Our target is a thioredoxin family protein from Actinomycetes.

Target sequence: MTRQRRQIILLTQADCALCDHAKRVLVRVAADHPLAVEEIGLDTPAGRDLAVRHGVLFAPGVLLDGTPFGYGRLSEKKLRKALTRHAPPRTHE

Starting nanobody, with both chains numbered sequentially: DVQLQESGGGLVQAGGSLRLSCAASGSISSLFMVGWWRQAPGKEREFVARILLGKYPKLADSVKGRFTISIDSAENTLALQMNRLKPEDTAVYYCFAGDGRQYWGQGTQVTVSS

Predicted starting complex, target first:
Amino acid sequence: MTRQRRQIILLTQADCALCDHAKRVLVRVAADHPLAVEEIGLDTPAGRDLAVRHGVLFAPGVLLDGTPFGYGRLSEKKLRKALTRHAPPRTHE
Amino acid sequence: DVQLQESGGGLVQAGGSLRLSCAASGSISSLFMVGWWRQAPGKEREFVARILLGKYPKLADSVKGRFTISIDSAENTLALQMNRLKPEDTAVYYCFAGDGRQYWGQGTQVTVSS
């Protein structure tokens, strides 16, 4: 029952090295944690709405199960820790 | 918490159509994400379609052109119109909502006979 895919929204832009880094992190993490990853461009209406709603200041933005996880350089260690926790998501601290 | 209840499943011949509905205990259009996933026997649950922020639909490549996802705000329901059904569409279809947590319905069986 804990094998449900966790939902990742990756907010990206063109010519973005940190976005490329985030994609590589997500590929590695997906090998060990079931993920549904959806990439959404910050130049699209959906991407702009998400960035405004969740305070994403620059690419890439990462949402985990509909809540902000972070933006900028994605930490693999931080992401893996979040995926193993069962606590309810919290608002940005 | 969001409670989800699917309806509209059943048996249909290949080439036929079905319309699935999902009722929610809260306002569907205000949820971060609502959608449909399906699971065939012996297979992993797979993405079918979702609506993001009540207004940005997306469908899986395997169903594009055949399925349509929509929200009926007046009825507060999520719908999946399935046309030109194939035997490979046979599965239990789950209504899904994502809004800080994952919420799943109990599922409705869709069986497409050849």
């Amino acid at each position: 029952m804990t094998r449900q895919r966790r939902q990742i929204i990756l907010l990206t832009q063109a010519d973005c090295a940190l976005c490329d880094h985030a994609k590589r992190v997500l590929v590695r993490v997906a090998a060990d944690h079931p993920l549904a990853v959806e990439e959404i461009g910050l130049d699209t209406p959906a991407g702009r709405d998400l960035a405004v709603r969740h305070g994403v200041l620059f690419a890439p933005g990462v949402l985990l199960d509909g809540t902000p996880f972070g933006y900028g350089r994605l930490s693999e260690k931080k992401l893996r820790k979040a995926l193993t926790r069962h606590a309810p998501p919290r608002t940005h601290e | 918490d969001v409670q989800l209840q699917e309806s509209g499943g059943g048996l249909v011949q290949a080439g036929g159509s079905l319309r699935l509905s999902c009722a929610a205990s809260g306002s569907i259009s205000s949820l971060f994400m609502v959608g449909w996933w399906r699971q065939a026997p012996g297979k992993e649950r797979e993405f079918v379609a979702r609506i993001l922020l009540g207004k940005y639909p997306k469908l899986a490549d395997s169903v594009k052109g055949r399925f349509t996802i929509s929200i009926d705000s007046a009825e507060n329901t999520l719908a999946l119109q399935m046309n030109r059904l194939k035997p490979e569409d046979t599965a239990v279809y789950y209504c899904f909502a994502g809004d800080g947590r994952q919420y799943w319905g109990q599922g409705t069986q869709v069986t497409v006979s050849s």

Every structure here is computed, and every gain, loss or tie is an estimate rather than a measurement.

## Mutant 1: M33L

For M33L, the predicted strength of binding shrinks. In the parent, our best design so far, M33 of CDR1 rests against I9 on a target strand. With leucine, no reliable pose emerges, perhaps because a branched chain fits less easily than flexible methionine.

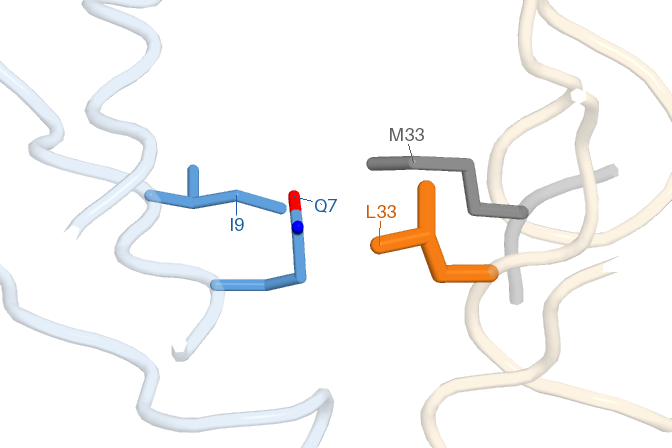
M33L near target Q7 and I9, with the old side chain gray, the new one orange and target residues blue. Throughout, dashed lines are the polar contacts of just the one model drawn; only those that persist from model to model count as bonds in the text.

## Mutant 2: R50W+K58R

Summary for R50W+K58R: a large predicted setback. In CDR2, R50 forms a salt bridge with target E38, which K58 only grazes. The mutant has no dependable pose. Trading a charged partner for bulky tryptophan is a plausible cause, but the two mutations aren't separated here.

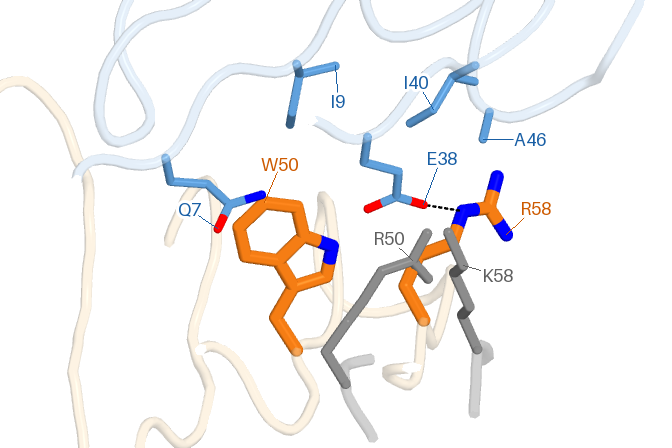
R50W+K58R near target I9, E38 and I40.

## Mutant 3: F32L

So here's the deal with F32L: it is predicted to bind much worse. The parent's F32, in CDR1, lies against target L50, L63 and G66. Leucine leaves the pose uncertain, suggesting that this patch needs the ring's broad surface.

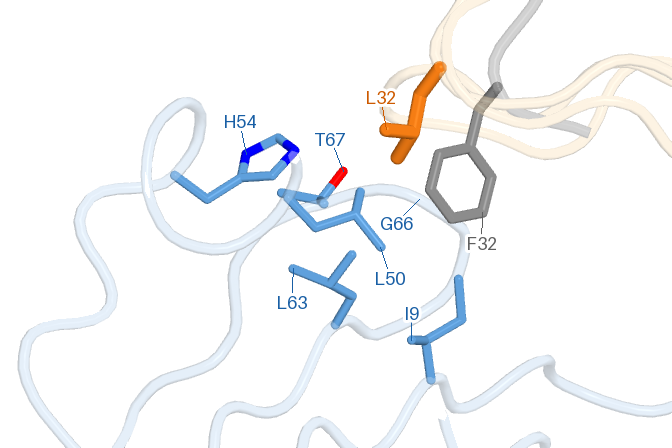
F32L near target L50, L63 and G66.

## Mutant 4: L53V

For L53V, the computed strength of binding drops sharply. Our L53, in CDR2, leans on D49, L50 and R53 of a target helix. Valine gives no convincing pose and may be too short to reach them.

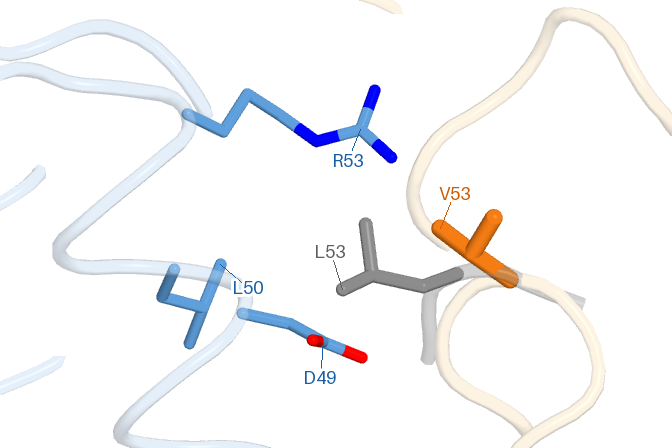
L53V overlaid on the parent's pose, beside target D49, L50 and R53.

## Mutant 5: L53Y

Summary for L53Y: a predicted improvement. Tyrosine gives up target D49, stays against L50 and R53, and adds a hydrogen bond to H54. A long ring with a polar tip seems to suit this partly polar helix. That apparently outweighs two side effects: our F32 leaves target L50, and our K55 sits near the like-charged target R53. This becomes the parent.

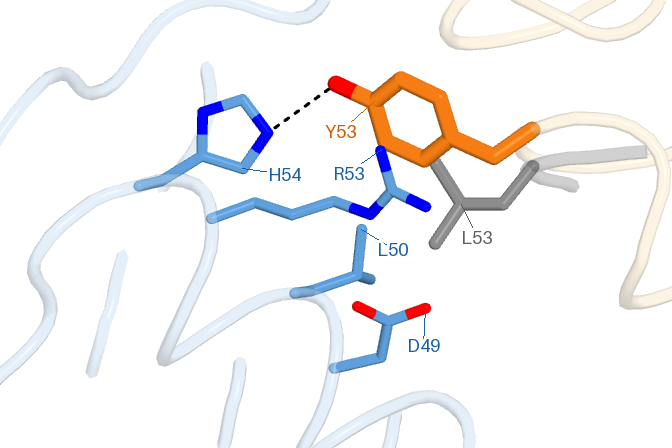
L53Y beside target D49, L50, R53 and H54.

## Mutant 6: Y53L+K58E

Here's the deal with Y53L+K58E: we expect much weaker binding. The parent has Y53 bonded to target H54, and K58 now forms a salt bridge with target E38. The mutant cannot be placed with confidence. Since the starting design tolerates L53, the likely trouble is putting one glutamate beside another.

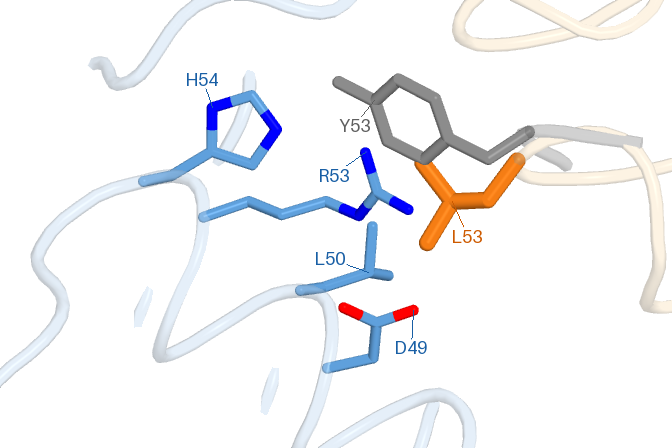
Y53L overlaid on the parent's pose, beside target L50, R53 and H54.

## Mutant 7: Y56W

For Y56W, predicted binding weakens greatly. Y56, in CDR2, covers P45, A46 and D49 on the target helix and hydrogen-bonds to D49. Tryptophan keeps that bond and the first two contacts, but no longer packs against D49, and the pose shifts. Those small contact changes hardly explain so large a loss.

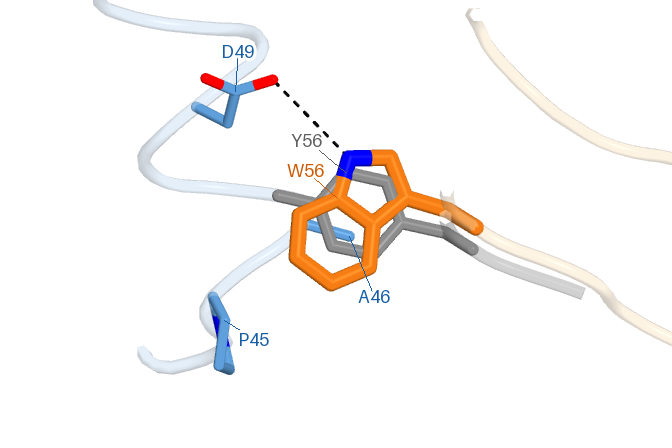
Y56W beside target P45, A46 and D49.

## Mutant 8: K58R

Summary for K58R: a computed improvement. Both lysine and arginine lie against target E38 and form a salt bridge with it, so the contacts alone don't explain the gain. Arginine's broad, charged head may engage the carboxylate better. We carry R58 forward alongside Y53.

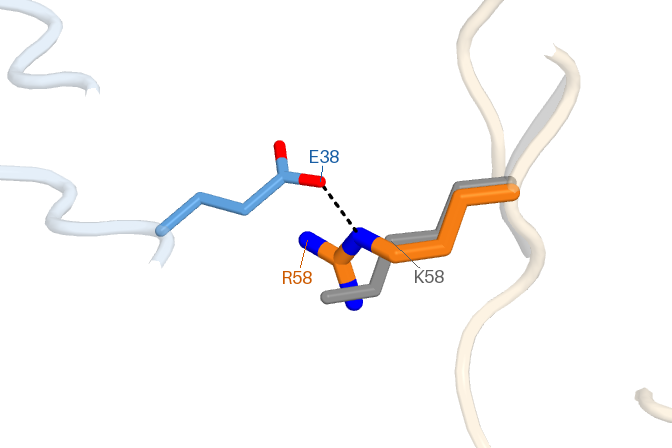
K58R beside target E38.

## Mutant 9: R58Y

With R58Y, the nanobody is predicted to bind worse. Arginine's salt bridge and packing with target E38 give way to a glancing touch from tyrosine. Positive charge appears to matter more here than bulk.

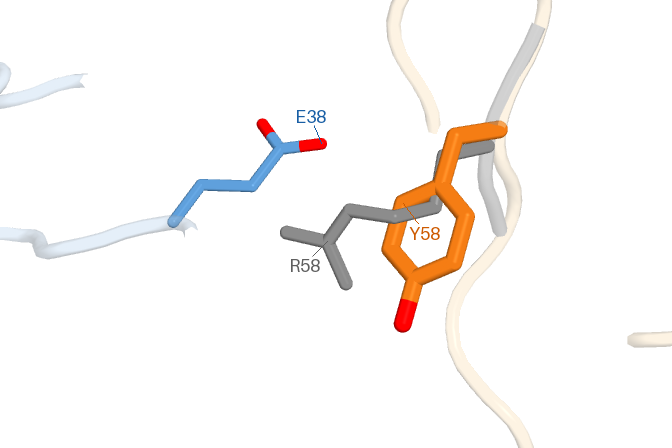
R58Y beside target E38.

## Mutant 10: R58Q+F96N

For R58Q+F96N, the modelled strength of binding falls steeply. One mutation removes a charged partner of target E38, and the other removes the CDR3 ring resting on target Q7. No trustworthy pose remains, and we can't apportion the loss between them.

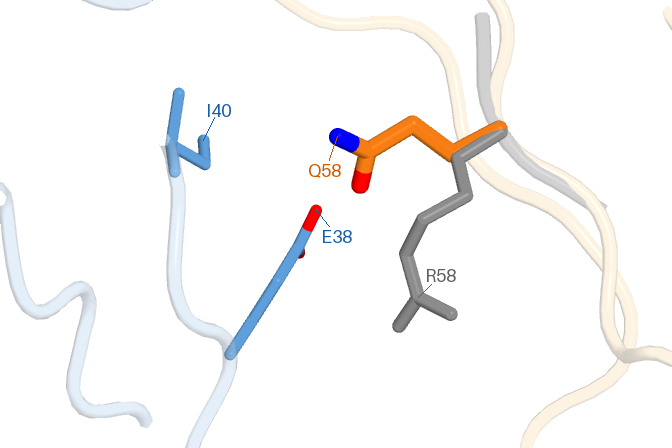
R58Q overlaid on the parent's pose, near target E38 and I40.

## Mutant 11: F32I

Summary for F32I: a major predicted setback. In this parent, F32 contacts target L63 and G66. Isoleucine, like leucine earlier, leaves the pose unresolved. Being hydrophobic seems insufficient here, so the ring's size or flatness probably matters.

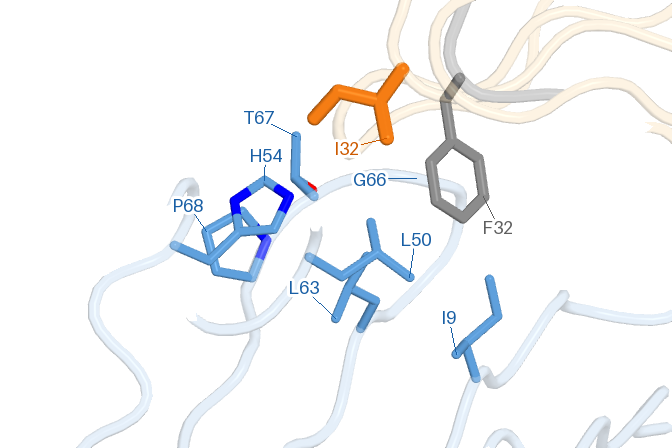
F32I near target I9, L63 and G66.

## Mutant 12: Y56W+G98N

Here's the deal with Y56W+G98N: it is predicted to bind better. W56 preserves tyrosine's contacts with target P45, A46 and D49, including the hydrogen bond. In CDR3, G98 has no consistent contact, whereas asparagine nestles against D65 in a target loop and hydrogen-bonds to it. Meanwhile, our F32 loses target L63, and our framework W37 loses target A36.

It's tempting to credit N98, since Y56W alone fared badly. But that earlier parent lacked R58, and G98N is never tested alone. Both mutations enter the parent together.

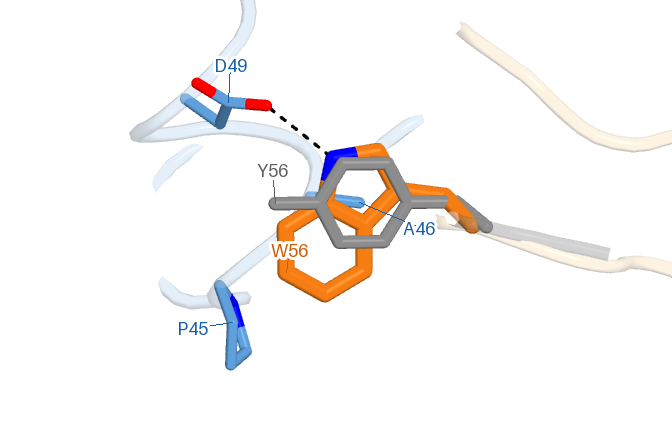
Y56W beside target P45, A46 and D49.

## Mutant 13: Q102A

For Q102A, the predicted strength of binding holds about steady. Q102, in CDR3, hydrogen-bonds to target D65 and the backbone of target R5. Alanine loses both bonds and just brushes target Q4, while our W37 regains target A36. Those bonds may be worth little, or the regained contact may compensate. The parent keeps Q102.

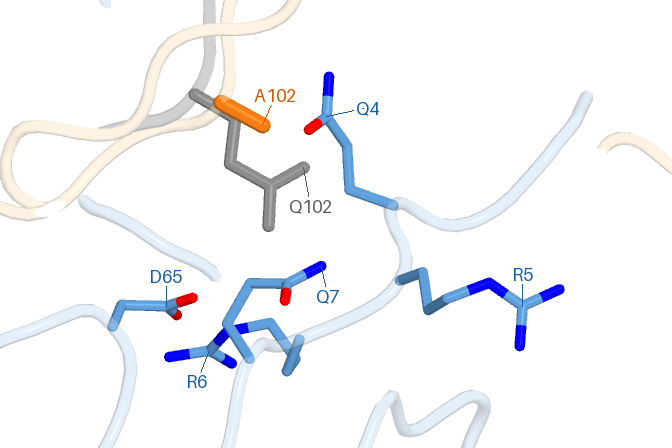
Q102A near target Q4, R5 and D65.

## Mutant 14: R50H+L52I

Summary for R50H+L52I: a predicted setback. Histidine reduces our R50's salt bridge with target E38 to a hydrogen bond. Nearby in CDR2, L52 only skims target I40 and L50, while isoleucine settles against L50. The lost charge may outweigh that packing, though neither mutation is isolated.

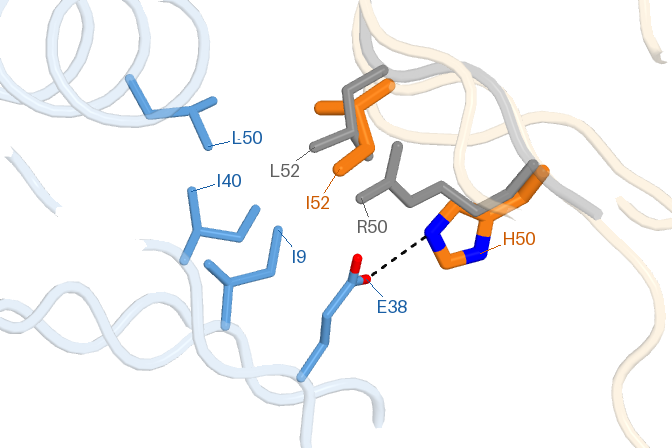
R50H+L52I near target E38, I40 and L50.

## Mutant 15: L52Y

As for L52Y, it is expected to bind far worse. Where leucine makes only light contact, tyrosine presses against target I9, E38 and I40 and hydrogen-bonds to E38. More contacts don't guarantee a better design. The ring may crowd the salt bridges at E38, and our R101 also ends up near target R90, another positive charge.

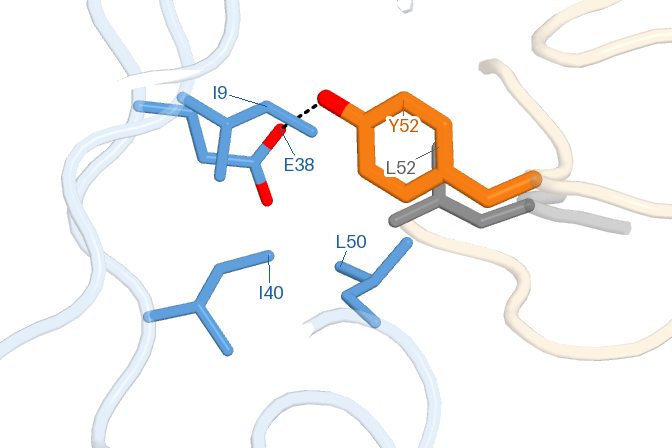
L52Y near target I9, E38, I40 and L50.

## Mutant 16: R101A

For R101A, computed binding stays about the same. Neither arginine nor alanine at this CDR3 position makes lasting contact with the target, which fits a neutral result. The parent is unchanged.

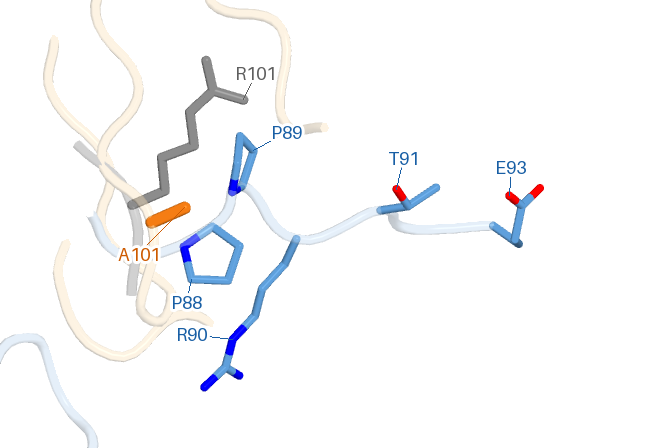
R101A with target P89, R90 and T91.

## Mutant 17: Y53H

Summary for Y53H: a predicted setback. Histidine retains the contact with target R53 and the hydrogen bond to H54, but loses target L50, although our F32 regains target L63. Tyrosine's advantage therefore seems to combine hydrogen bonding with hydrophobic coverage.

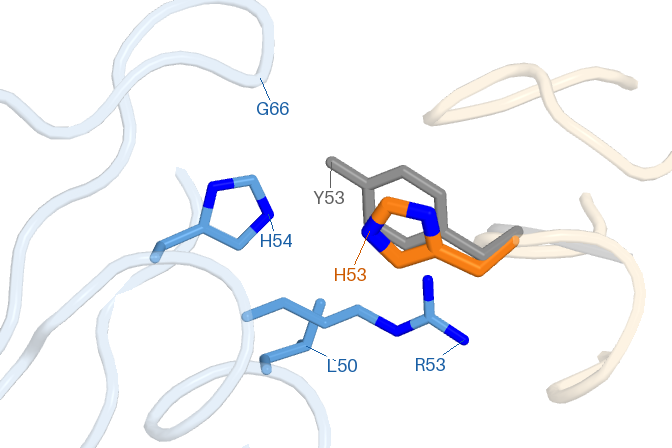
Y53H beside target L50, R53 and H54.

## What the target wants

The best design is mutant 12, carrying L53Y+Y56W+K58R+G98N. It is predicted to bind far better than the starting nanobody, with a confidently modelled interface.

Final sequence: DVQLQESGGGLVQAGGSLRLSCAASGSISSLFMVGWWRQAPGKEREFVARILYGKWPRLADSVKGRFTISIDSAENTLALQMNRLKPEDTAVYYCFANDGRQYWGQGTQVTVSS

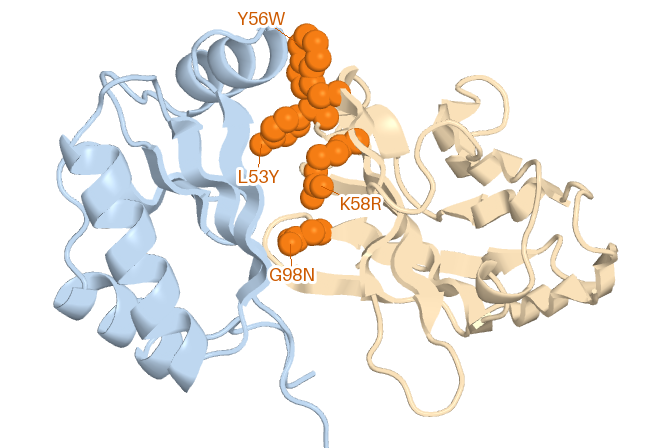
The final complex, with the target pale blue, the binder pale orange and the side chains changed from the start as orange spheres.

The predictions favor positive charge facing target E38, supplied by binder positions 50 and 58, with arginine preferred over lysine at 58. Along the target helix, they favor tyrosine at binder position 53, covering L50 and R53 while bonding to H54. Binder position 56 supplies a hydrogen-bonding aromatic ring against target P45, A46 and D49, though tryptophan comes out ahead only in the company of R58 and N98.

In CDR1, they favor keeping M33 and especially F32, whose ring ends up against target I9, D65 and G66. Target D65 also hydrogen-bonds to our N98 and the backbone of our G100, while our W37 and F96 rest on target R5 and Q7, respectively. Binder positions 101 and 102 tolerate alanine.

On the binder, the predictions argue against aliphatic replacements at 32, valine or histidine at 53, a bulky ring at 52, and neutral or acidic residues in place of the arginines facing target E38.